Antibody variants against a bacterial acyl-CoA dehydrogenase

The target is a bacterial acyl-CoA dehydrogenase, or possibly one domain of it: MPSFVTDIRSLFREKDVEEMRFAFDLTNYDEVKSNAANIFDRLSDGSMPCDEPWGSDKTTLFRQWMDEGYLP

We start from this antibody Fv: VH: QVQLVQSGAEVKKPGASVKVSCKASGYTFTLNNIHWVRQAPGQGLEWMGWIKPYSGGTNYAQKVQGRVTMTADTSTSTAYMDLRSLRSDDTAVYYCARFQYIEGFDVWGQGTTVTVSS VL: DIVMTQTPLSLSVTPGQPASISCKSSQSVLTSFGPDALYWYLQKPGQPPQLLIYEVSKRFSGVPDRFSGSGSGTDFTLKISRVEAEDVGIYYCMQIYSPLGTFGQGTKVEIK

Folding the sequences together gives this model.
Amino acid sequence: MPSFVTDIRSLFREKDVEEMRFAFDLTNYDEVKSNAANIFDRLSDGSMPCDEPWGSDKTTLFRQWMDEGYLP
Amino acid sequence: QVQLVQSGAEVKKPGASVKVSCKASGYTFTLNNIHWVRQAPGQGLEWMGWIKPYSGGTNYAQKVQGRVTMTADTSTSTAYMDLRSLRSDDTAVYYCARFQYIEGFDVWGQGTTVTVSS
Amino acid sequence: DIVMTQTPLSLSVTPGQPASISCKSSQSVLTSFGPDALYWYLQKPGQPPQLLIYEVSKRFSGVPDRFSGSGSGTDFTLKISRVEAEDVGIYYCMQIYSPLGTFGQGTKVEIK
């Protein structure tokens, strides 16, 4: 079962983390969990990241993490 | 209801410091950055920086770098902006605003007038 | 710093007529990860700013559909299809690309 520390955190690039610091910390479990639905909507429609949209393997893994209760 | 309530107006002399408070309610304070924005009389909005309440991490606009310290007290859900070595051009209304991912500054404080007069 | 340039700086509009405000950035405000970080705020007389538009074109909750945003790259536009008395105030475009936020100069909208 995917967890934030093992599986989700590493999906975000260092540039993604730095670009989002004004809003929240992509390395922080509680902040990512709190924003997960909005993040997933962007990932699944391919608008984020705009320079290298996630493929189905990454978006499926993120969705699975959400569906299985946001394992830390 | 989400609210940001700021401390009252301040009158200061040049060279002094001011500390403005911004008390949050109606949401989990540690989940959102608090930004500070000021507005000089008759002028536009000027972004000053942000504080991340859970860690104390900050980032400041170049114009105020070295003179500003932003802090947060999670036990009281209150953010603070401390501006030192005040000059007359620091006279402004100071706003705090919550940054909500996607939407932006969805909630603003009522503003705190700081007057710096010689 | 990214410079945000608004035109015009002042508008006087007959009630019920359209208004259009331009915002140009000195460089792209698109993030590689997060949402397009282009916002519009309205500051009504004597009030704090309030959010109108986020992600270039999306209306914040409760904002009437007479407000619309558009644009891409460095050129952005806010349109008010039919200006009403309550729309009076100063409109700001804003970018917040890490690490720095920047507002445009503001556009004052008045009813004549």

All the structures and binding outcomes here are computed predictions, not measurements.

Our first mutation, H:Tyr101 to Phe in CDR-H3, is predicted to be strongly advantageous. (H: and L: mark the heavy and light chains, target residues have no prefix, and each chain is numbered sequentially.) The ring stays against Phe24, Asn35 and Asn38 and trades Met20 for Ile39, so this partly nonpolar site probably prefers it without a hydroxyl. This variant becomes the template, the best design so far, on which we build and against which we compare.

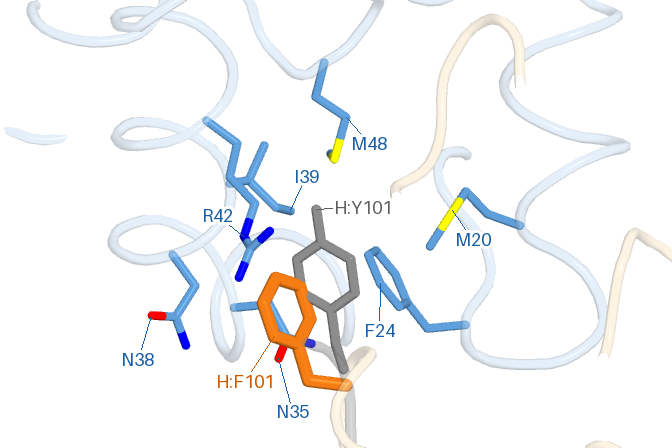
H:Tyr101 (gray) to Phe (orange), with target residues including Phe24, Asn35, Asn38 and Ile39 in blue. These views use one predicted model apiece and draw its polar contacts as dashes; the text follows the consensus of the predictions, so the two can differ.

Next we pair H:Asn33 to Glu in CDR-H1 with H:Tyr54 to Gln in CDR-H2, and the predicted effect is severely damaging. In the template, the asparagine hydrogen-bonds to the backbone of Arg21 and Phe22, and the tyrosine to Asp25. The variant cannot be placed reliably on the target, so we have no new contacts to read.

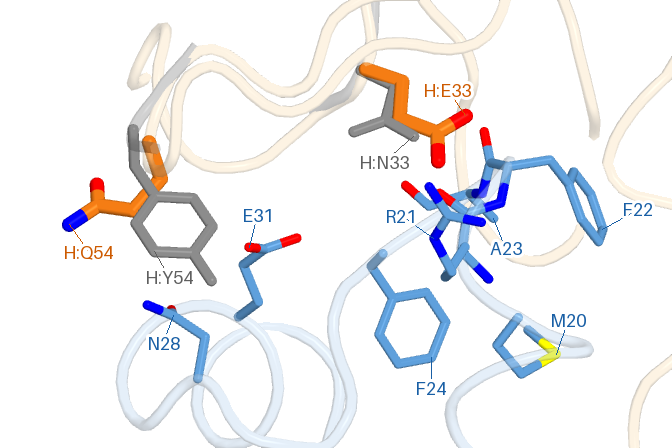
H:Asn33 to Glu and H:Tyr54 to Gln, overlaid on the template's pose near Arg21, Phe22, Asn28 and Glu31.

H:Tyr54 to Arg is predicted to be advantageous. Arginine keeps the contact with Asn28 and replaces the hydrogen bond to Asp25 with salt bridges to both Asp25 and Glu31. A positive charge seems to suit this acidic patch, and we carry it forward.

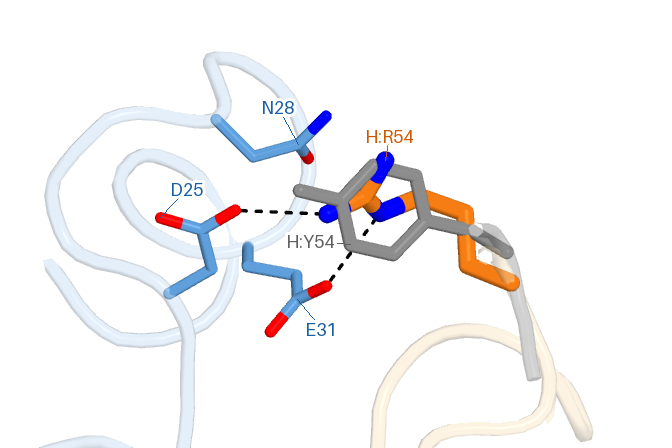
H:Tyr54 to Arg, with Asp25, Asn28 and Glu31.

What about H:Asn33 to Glu alone? It is predicted to be severely damaging, again without a dependable structure. Asparagine can donate hydrogen bonds to the target backbone at Arg21 and Phe22, whereas glutamate is longer, charged and unable to donate, which may explain the loss.

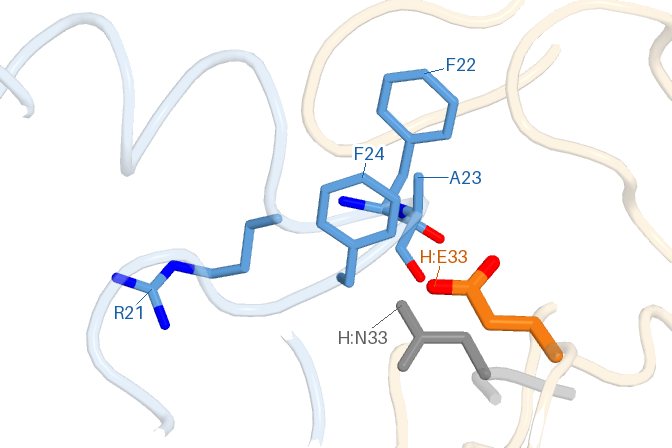
H:Asn33 to Glu, with the target stretch from Arg21 to Phe24.

In CDR-L3, L:Tyr97 to Glu is predicted to be tolerated, with little change either way. The tyrosine only grazes Glu19 in this template, and the glutamate finds no lasting partner, so the position appears to contribute little. We keep the tyrosine.

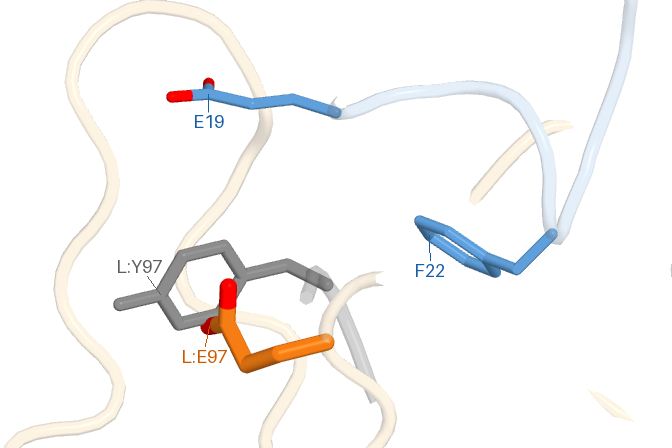
L:Tyr97 to Glu, with Glu19 and Phe22.

For H:Trp50 to Val in CDR-H2, the prediction is highly damaging. The broad indole lies against Arg21 and Phe22, and valine is apparently too small to reach either. The hydrogen bond from H:His35 to the Phe22 backbone disappears too.

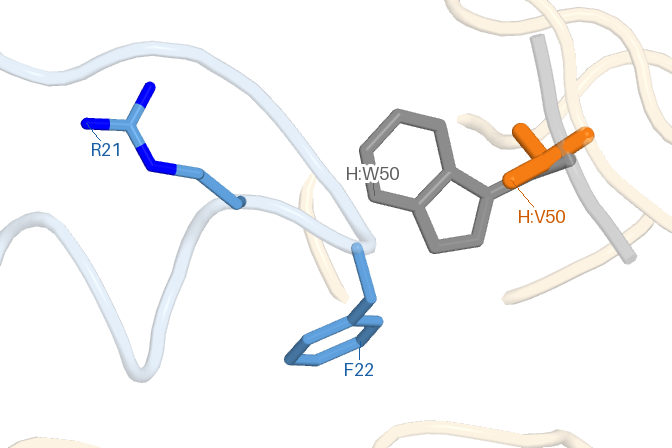
H:Trp50 to Val, with Arg21 and Phe22.

Changing H:His35 to Pro in CDR-H1 is also predicted to be highly damaging. Proline cannot supply the histidine's hydrogen bond to the Phe22 backbone and may distort its own strand. Nearby, H:Trp50 loses contact with Arg21.

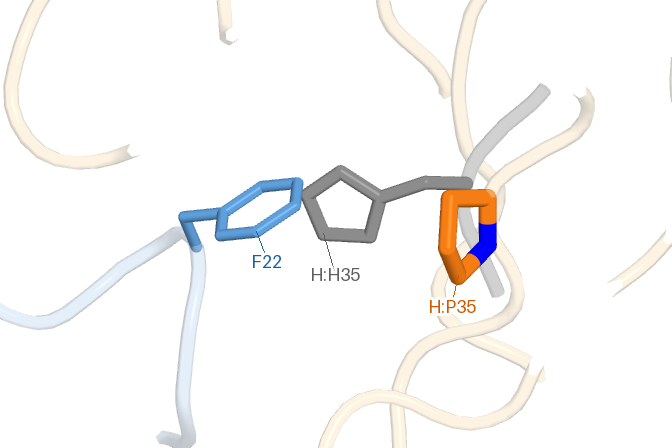
H:His35 to Pro, with Phe22.

Back in CDR-H3, H:Ile102 to Pro is predicted to be advantageous. Isoleucine touches only Arg42, while proline rests on both Asn38 and Arg42, and neighboring H:Phe101 exchanges Ile39 for Met20. Perhaps the rigid ring holds the loop in a shape that fits this target helix. The proline joins the template.

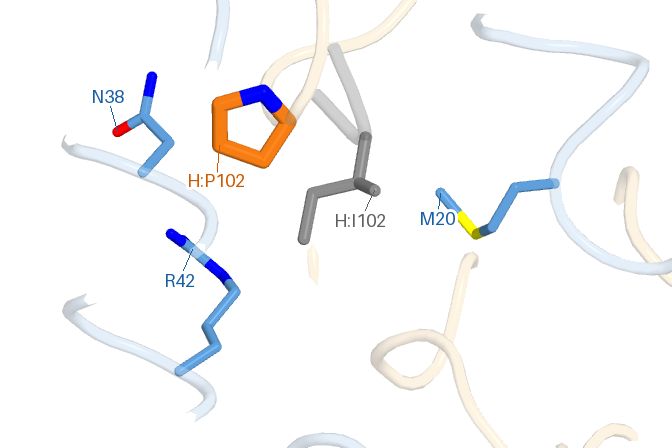
H:Ile102 to Pro, with Met20, Asn38 and Arg42.

With L:Glu55 to Gln in CDR-L2, we get a damaging prediction. A salt bridge to Arg42 dwindles to a glancing contact. Because the two side chains are nearly the same size, the missing charge is the likely cause.

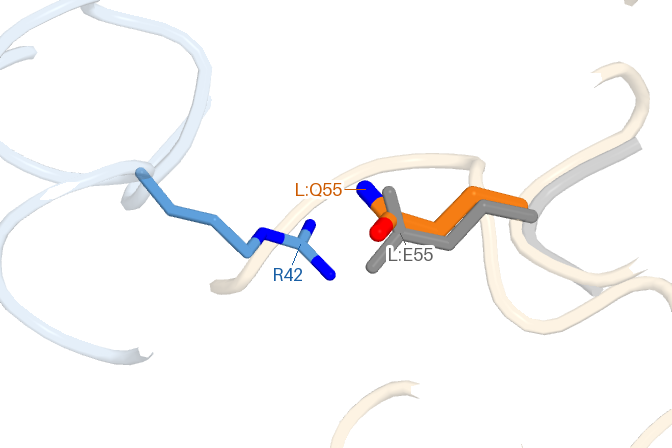
L:Glu55 to Gln, with Arg42.

Now we combine H:Asn33 to Glu with L:Ser32 to Arg in CDR-L1, a pair predicted to be severely damaging. The glutamate touches Phe22 and Ala23 but lacks the asparagine's hydrogen bonds. The arginine gains a salt bridge to Glu19, yet sits near positive Lys15 and loses a backbone bond to Asp51. Since the glutamate is so costly alone, we cannot judge the arginine separately.

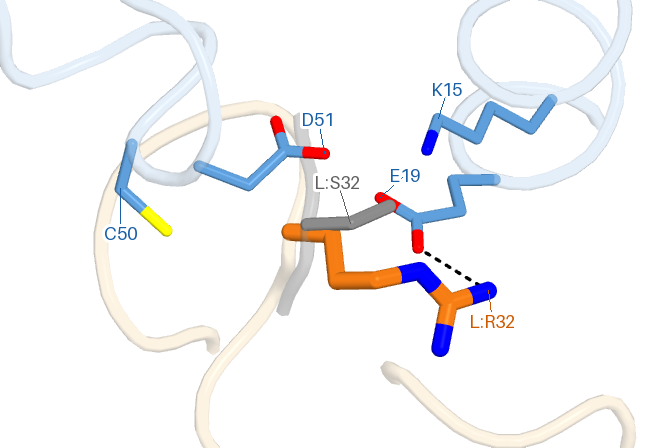
L:Ser32 to Arg, with Lys15, Glu19, Cys50 and Asp51.

Together, H:Phe101 to Trp and L:Ser32 to Leu are predicted to be tolerated, with no clear gain. Tryptophan keeps the phenylalanine's partners and also reaches Ala23, Ile39, Arg42 and Met48. Leucine lies against Lys15, Glu19 and Asp51, but gives up the serine's side-chain hydrogen bond to Glu19 and its backbone bond to Asp51. The effects may cancel, or both may be small. The template stays as it is.

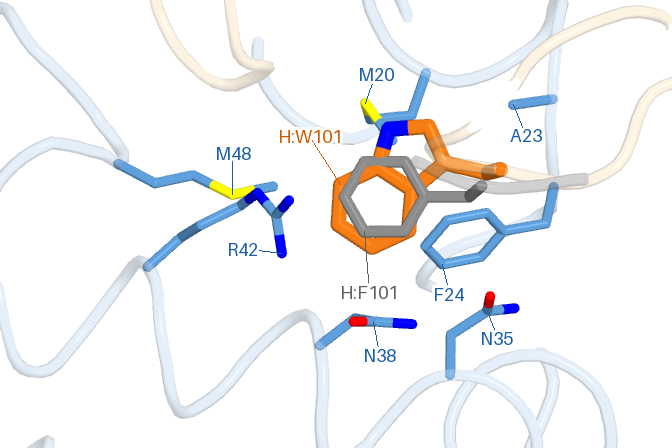
H:Phe101 to Trp, among target residues including Met20, Phe24, Asn38 and Arg42.

The variant carrying H:Gly57 to Asp in CDR-H2 and L:Leu30 to Lys in CDR-L1 is predicted to be advantageous. Neither original residue makes a stable contact with the target. Now the aspartate forms a salt bridge with Arg21, and the lysine leans on Cys50. Either could account for the gain, and both enter the template.

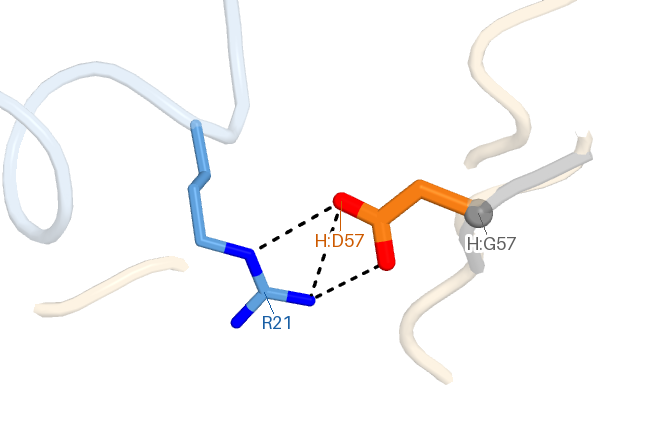
H:Gly57 to Asp, with Arg21.

Further along CDR-L1, L:Phe33 to Leu is predicted to be damaging. The ring sits among Phe12, Asp16, Met20, Leu26, Met48 and Pro49. Leucine retains only Met20, Leu26 and Met48, and the backbone hydrogen bond to Glu19 is lost. It seems to underfill this largely hydrophobic pocket.

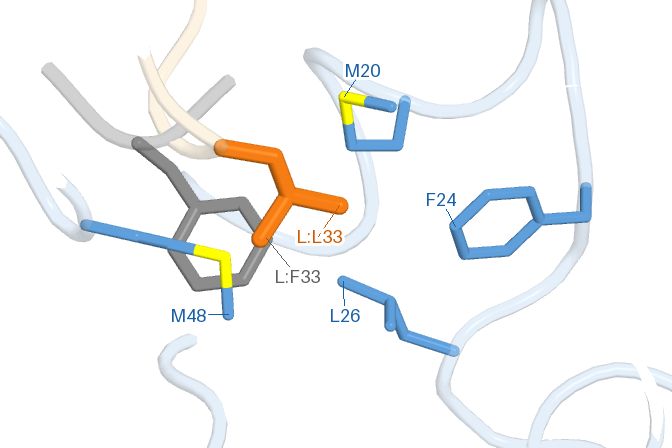
L:Phe33 to Leu, with the template overlaid on the variant's pose beside Met20, Phe24, Leu26 and Met48.

When we take H:Phe101 to Leu, the predicted result is severely damaging. Leucine still touches Met20 and Phe24, and its backbone hydrogen-bonds to Asn38, but the packing against Asn35, Asn38 and Met48 is gone. Being nonpolar is apparently not enough here without the breadth of an aromatic ring.

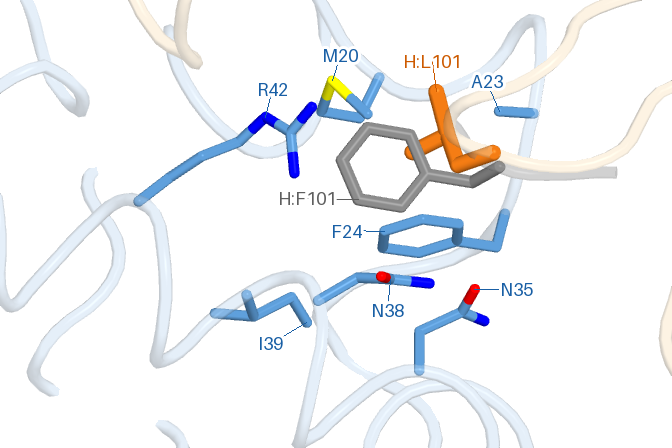
H:Phe101 to Leu, among target residues including Met20, Phe24, Asn35 and Asn38.

In the same loop, H:Phe99 to Met is predicted to be tolerated, about level with the template. Methionine covers Phe22 and Ala23 just as the ring does, suggesting that hydrophobic bulk suffices at this position. We keep the phenylalanine.

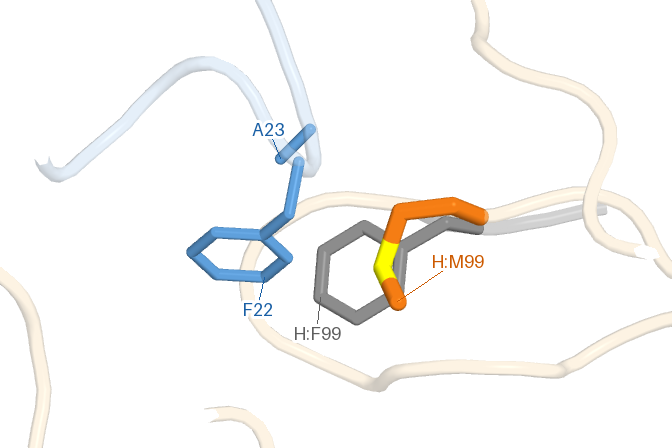
H:Phe99 to Met, with Phe22 and Ala23.

Turning to CDR-H1, H:Leu31 to Ser is predicted to be damaging. Leucine lies along the target helix at Asp30, Glu31 and Ser34, whereas serine holds no contact, and H:Arg54 loses its salt bridge to Asp25. Even this polar surface seems to benefit from a side chain large enough to cover it.

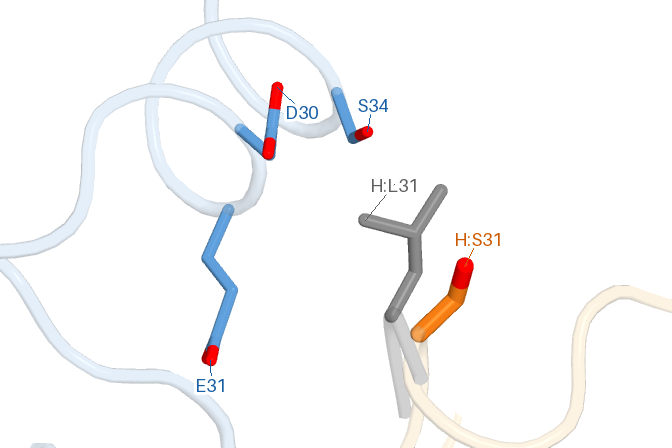
H:Leu31 to Ser, with Asp30, Glu31 and Ser34.

The best design overall therefore carries H:Tyr54 to Arg, H:Gly57 to Asp, H:Tyr101 to Phe, H:Ile102 to Pro and L:Leu30 to Lys. Its interface is modeled with confidence, and the combination is predicted to be strongly advantageous over the start.

Here is its sequence: VH: QVQLVQSGAEVKKPGASVKVSCKASGYTFTLNNIHWVRQAPGQGLEWMGWIKPRSGDTNYAQKVQGRVTMTADTSTSTAYMDLRSLRSDDTAVYYCARFQFPEGFDVWGQGTTVTVSS VL: DIVMTQTPLSLSVTPGQPASISCKSSQSVKTSFGPDALYWYLQKPGQPPQLLIYEVSKRFSGVPDRFSGSGSGTDFTLKISRVEAEDVGIYYCMQIYSPLGTFGQGTKVEIK

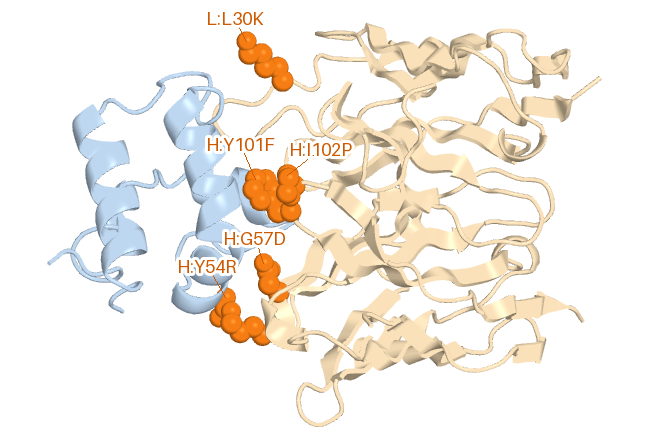
The whole final complex, with the target pale blue, the antibody pale orange and the side chains that differ from the start as orange spheres.

So what does this target want? The predictions favor two aromatic anchors, H:Phe101 against Phe24 and the helix bearing Asn38, and L:Phe33 in the pocket around Met20, Leu26 and Met48. Around Arg21 and Phe22, they favor the large ring of H:Trp50 and hydrogen bonds from H:Asn33 and H:His35 to the target backbone. H:Leu31 and H:Pro102 supply further packing.

They also favor complementary charges, with H:Arg54 facing Asp25 and Glu31, and L:Glu55 facing Arg42. H:Asp57 opposite Arg21 fits that pattern, though we see it only alongside L:Lys30. There is some freedom at H:Phe99 and L:Tyr97. What the predictions advise against is shrinking the aromatic anchors, H:Trp50 or H:Leu31, neutralizing L:Glu55, and replacing H:Asn33 with glutamate or H:His35 with proline.